The target is an ATP-cone domain-containing protein from the Microgenomates group.

Target sequence: MNINVLKKGGSTEPFYKDKITRVITAAGLNPQESGTLSETINQWAQSQQDPIPTNQIRNKVLEELQKINPHVADVFIWYEKSKETASDTGPKDLNP

Starting nanobody (numbered sequentially, not by an antibody scheme): QVQLVESGGGLVQAGGSLRLSCAASGSISGFVVKGWYRQAPGKERELVAAILQDDLTLYADSVKGRFTISRDNAKNTVYLQMNSLKPEDTAVYYCNFLSYGSRGRRSYTEDYWGKGTPVTVSS

All structures and binding effects described here come from computation rather than experiment.

Design 1 introduces L52I and Y100L into the starting nanobody and is predicted to bind far worse. Originally, L52 in CDR2 rests against target V75 and Y79, and Y100 in CDR3 against target N30 and P31. The variant cannot be placed reliably, so either the altered branching or the lost ring could be responsible. The starting nanobody remains the current lead.

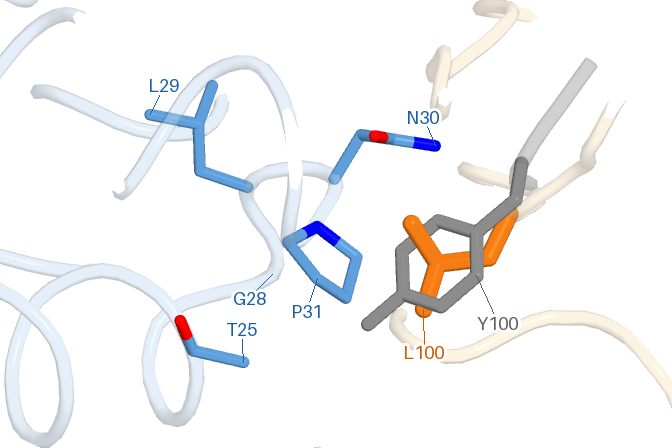
Y100L overlaid on the earlier pose, with the old side chain gray, the new one orange, and target residues, including N30 and P31, blue. Here and below, any dashes link polar atoms that lie close in one sampled model; the text goes by what most predictions agree on, which may be fewer bonds.

Design 2, with L56W and L58I in CDR2, is predicted to bind far better. Where L56 reaches only target Y79, tryptophan extends along the helix to S82, K83 and A86 and hydrogen-bonds to S82. Position 58 shifts from target W78 and Y79 to V75 and W78, and binder D61 also settles against W78. Broader coverage of the helix plausibly explains the gain, although neither substitution is tested alone. This design becomes the current lead.

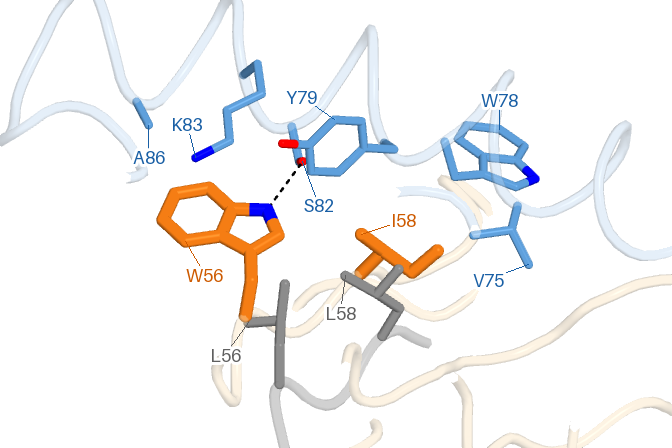
L56W and L58I beside target V75, W78, Y79, S82, K83 and A86.

Design 3 combines Y100F and T109A in CDR3, a pair predicted to be very harmful. In the lead, the T109 side chain hydrogen-bonds to target E33 and the backbone of N30. Alanine cannot do this, and phenylalanine removes the hydroxyl from the ring beside target P31. No dependable pose emerges, and the pair is dropped.

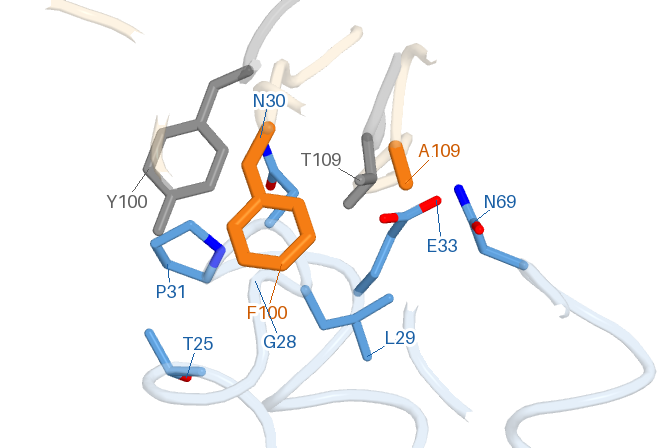
Y100F and T109A overlaid on the earlier pose, near target N30, P31 and E33.

With L52I and N96S, design 4 is predicted to bind much worse than the lead. Binder L52 lies against target Y79, while N96 in CDR3 only grazes target H71. The variant's placement is uncertain. Because L52I also features in design 1, leucine's shape may matter here.

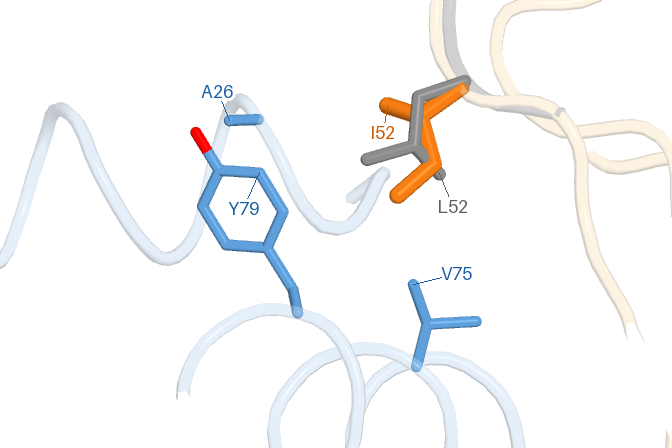
L52I overlaid on the earlier pose, near target A26, V75 and Y79.

Design 5 pairs N96S with Y100F and is predicted to bind far worse, with no trustworthy pose. Phenylalanine could in principle cover target N30 and P31 as tyrosine does, so the old contacts do not explain the loss. The tyrosine hydroxyl may matter, or N96 may support the loop.

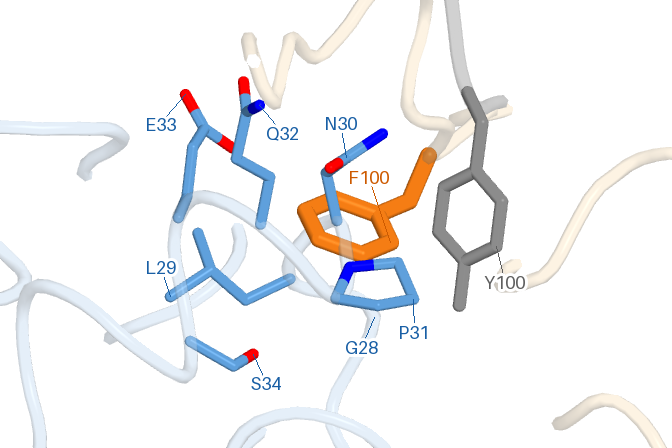
Y100F overlaid on the earlier pose, near target N30, P31 and Q32.

The CDR3 substitutions L98M and R105F in design 6 are predicted to be harmless, though no improvement. Methionine fits against target H71 and V72, which leucine only brushes, and position 105 stays at the fringe of target Q32. Binder T109 gains a hydrogen bond to the target G28 backbone. Extra contact evidently need not bring a predicted gain, and the lead is unchanged.

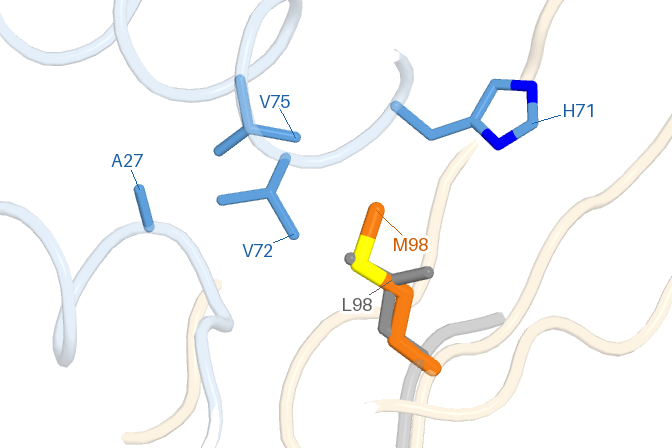
L98M near target A27, H71, V72 and V75.

For design 7, carrying V33L and L52F, the prediction is much worse binding. In the lead, V33 in CDR1 lightly touches target A27, G28 and V75, and L52 meets Y79. Both replacements are larger and might crowd this patch, but without a credible pose that remains an inference.

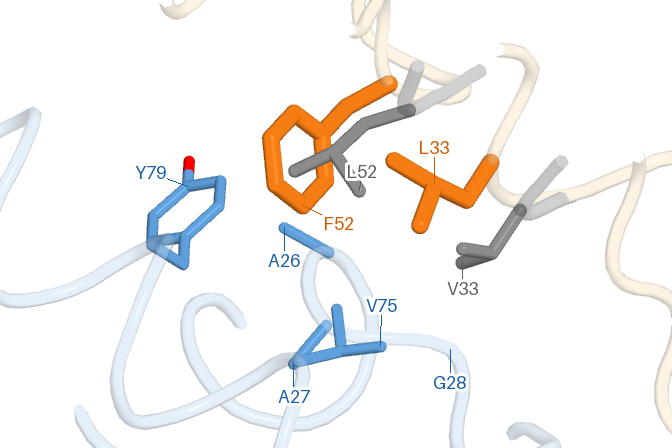
V33L and L52F near target A27, G28, V75 and Y79.

Design 8 joins V33L to Y100H and is predicted to bind far worse. Histidine offers target N30 and P31 a smaller, more polar ring than tyrosine, while leucine adds bulk near target G28. The complex is too uncertain to separate these effects.

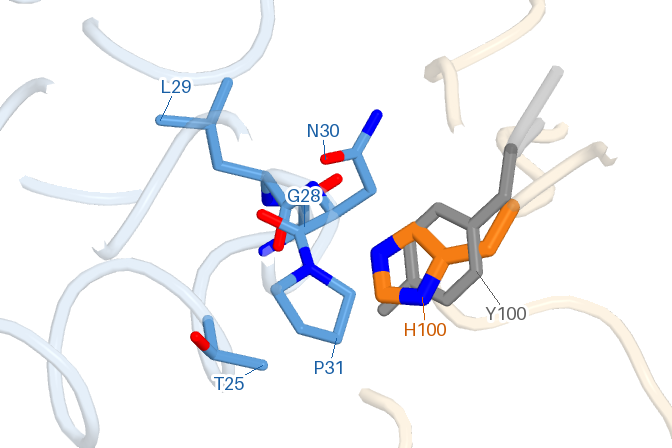
Y100H near target G28, N30 and P31.

Y59T and T109A, in design 9, are together predicted to be strongly harmful, and yield no reliable pose. Y59 in CDR2 has only marginal contact with target W78. Losing the T109 hydroxyl, and with it the side-chain bonds to target N30 and E33, seems the likelier cause, consistent with design 3.

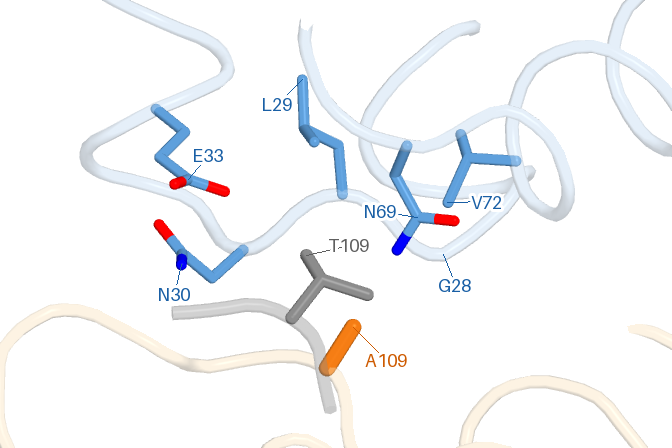
T109A near target N30, E33 and N69.

Design 10 carries R105L and T109L and is predicted to bind far worse. Binder R105 scarcely reaches target Q32, and its replacement is tolerated in design 6. Suspicion therefore falls on leucine at 109, a bulky nonpolar group where threonine bonds to target N30 and E33, though the variant's pose is unresolved.

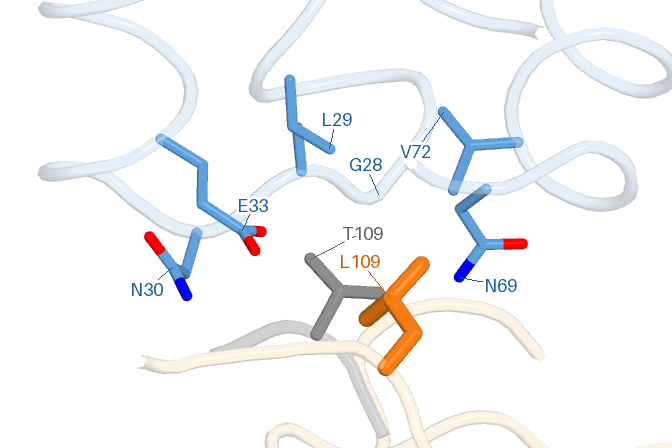
T109L near target N30, E33 and V72.

In design 11, the CDR3 substitutions S107G and D111S are predicted to be helpful. Glycine gives up serine's packing against target Q32 but keeps the backbone hydrogen bond. S111 only skims target H71, whereas aspartate bonds to both N69 and H71. Elsewhere, binder L52 regains contact with target V75, and T109 bonds to the G28 backbone. The smaller residues may let the loop settle differently, since their own contacts do not explain the gain. This design is now the current lead.

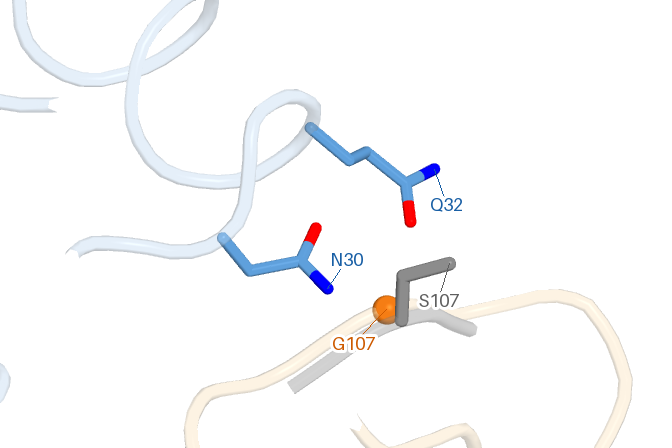
S107G near target N30 and Q32.

Design 12 makes the reversions W56L and G107S and is predicted to bind worse. Leucine retains target Y79 but loses S82, K83 and A86. Serine again leans on target Q32, while the bond from binder T109 to the G28 backbone disappears. Either change could contribute, and the lead keeps W56 and G107.

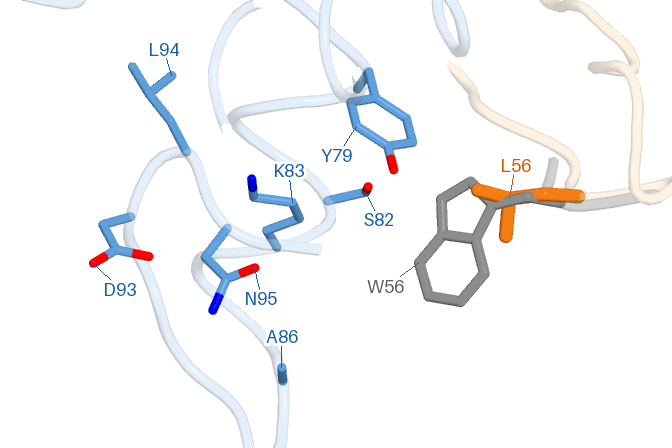
W56L near target Y79, S82, K83 and A86.

Design 13, bearing Y100K and G101N, is predicted to bind much worse. A flexible, charged lysine replaces the ring against target N30 and P31, and asparagine adds a side chain where glycine just approaches N30. Either could disturb CDR3, and no convincing pose is found.

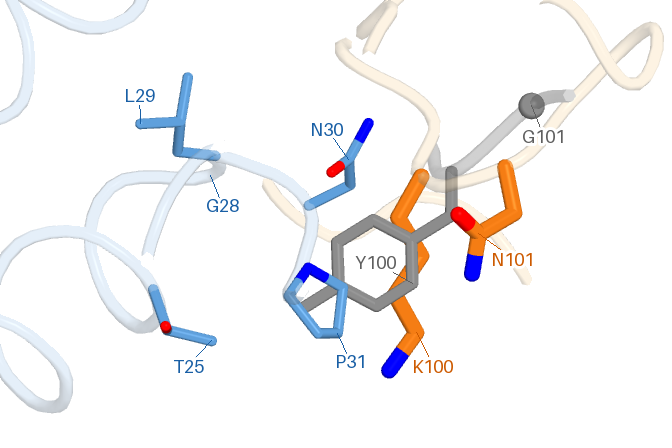
Y100K and G101N near target G28, N30 and P31.

The combination of V33N and L52Y in design 14 is predicted to be very harmful. It puts a polar amide near target A27 and G28, and a large ring where leucine fits against V75 and Y79. The pose is uncertain, but the outcome agrees with a preference for the original aliphatic shapes.

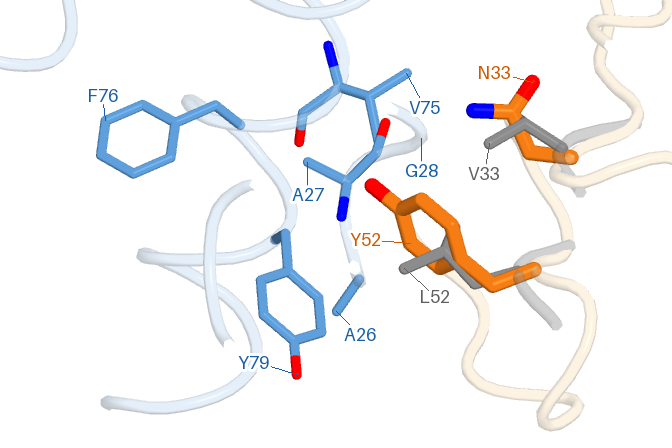
V33N and L52Y overlaid on the earlier pose, near target A27, G28, V75 and Y79.

Design 15, with W56Y and T57S, is predicted to bind about as well as the lead. Tyrosine preserves the packing against target Y79, S82 and K83 and the hydrogen bond to S82, losing only A86. Binder position 57 makes no consistent contact either way. Another aromatic residue able to hydrogen-bond thus seems adequate at 56, but the lead stays as it is.

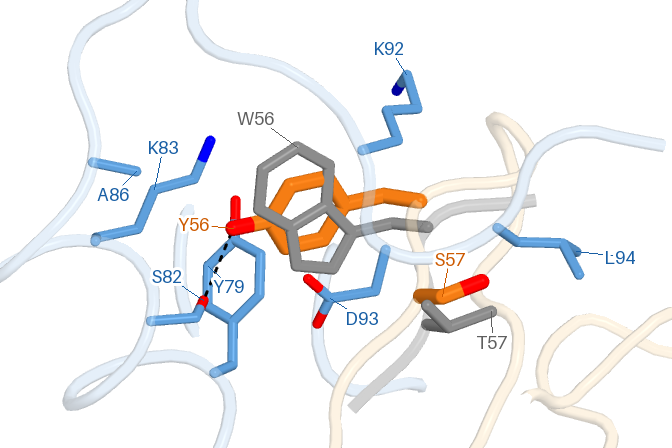
W56Y and T57S near target Y79, S82, K83 and A86.

With W56M and T109V, design 16 is predicted to bind far worse. The nanobody adopts a different pose in which neither new residue holds a steady contact. Methionine lacks the ring that spans target Y79 to A86, and valine resembles threonine in shape but lacks its hydroxyl for bonding to target G28, N30 and E33. Both losses may contribute.

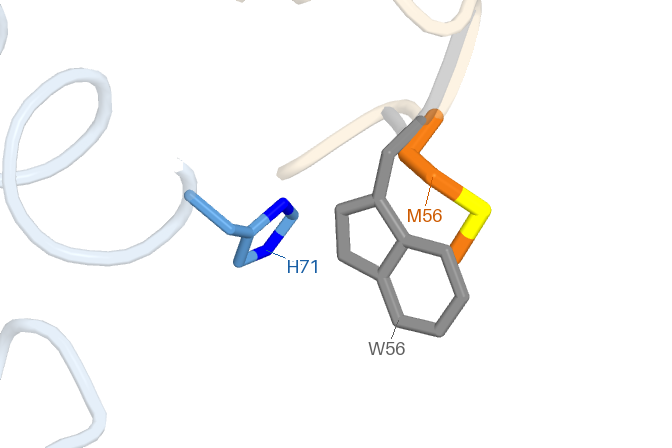
W56M near target H71, with the old binder overlaid on the new pose.

Design 17 introduces G101S and R105N in CDR3 and is predicted to bind better. N105 forms a backbone hydrogen bond to target Q32, which arginine hardly contacts, while S101 remains peripheral to target N30. The T109 side chain loses its bond to target E33. Because the new bond uses the backbone, a change in loop shape may underlie the gain. Both substitutions are retained.

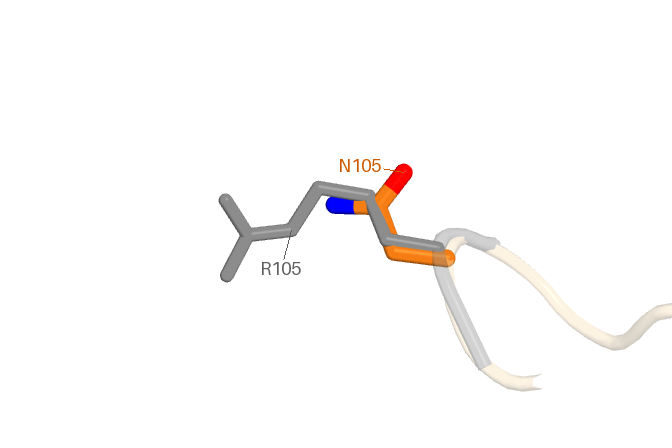
R105N, with no target residue close enough to be drawn.

Design 17 is the best overall. It carries L56W, L58I, G101S, R105N, S107G and D111S, has a confidently modelled interface, and is predicted to bind far better than the starting nanobody.

Final sequence: QVQLVESGGGLVQAGGSLRLSCAASGSISGFVVKGWYRQAPGKERELVAAILQDDWTIYADSVKGRFTISRDNAKNTVYLQMNSLKPEDTAVYYCNFLSYSSRGNRGYTESYWGKGTPVTVSS

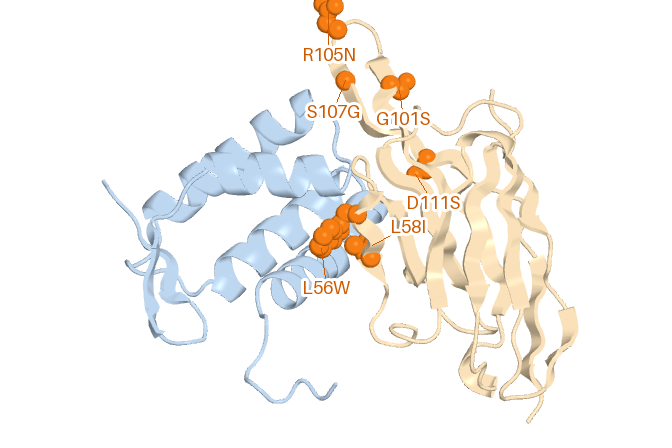
The final complex, with the target pale blue, the binder pale orange and the side chains that differ from the start as orange spheres.

Along the target helix from D74 to A86, the predictions favor nonpolar packing with polar anchors. Binder L47, L52, I58 and A60 cover target V75, W78 and Y79, while binder Y37 hydrogen-bonds to D74 and D61 forms a salt bridge with K81. Position 56 is best served by tryptophan or tyrosine, which reach K83 and bond to S82.

Around target G28 to E33, the predictions favor tyrosine at binder position 100 against N30 and P31, threonine at 109 for its hydroxyl bonds to the target backbone, and backbone hydrogen bonds from 105, 107 and 108. Small or neutral polar residues suit 101, 105, 107 and 111, though their benefits appear only in pairs.

The changes to avoid are replacements of binder L52, Y100 or T109, even conservative ones, since every design altering one of them is predicted to bind far worse. None is changed alone, so their individual importance is inferred, and the accompanying substitutions at V33 and N96 also warrant caution.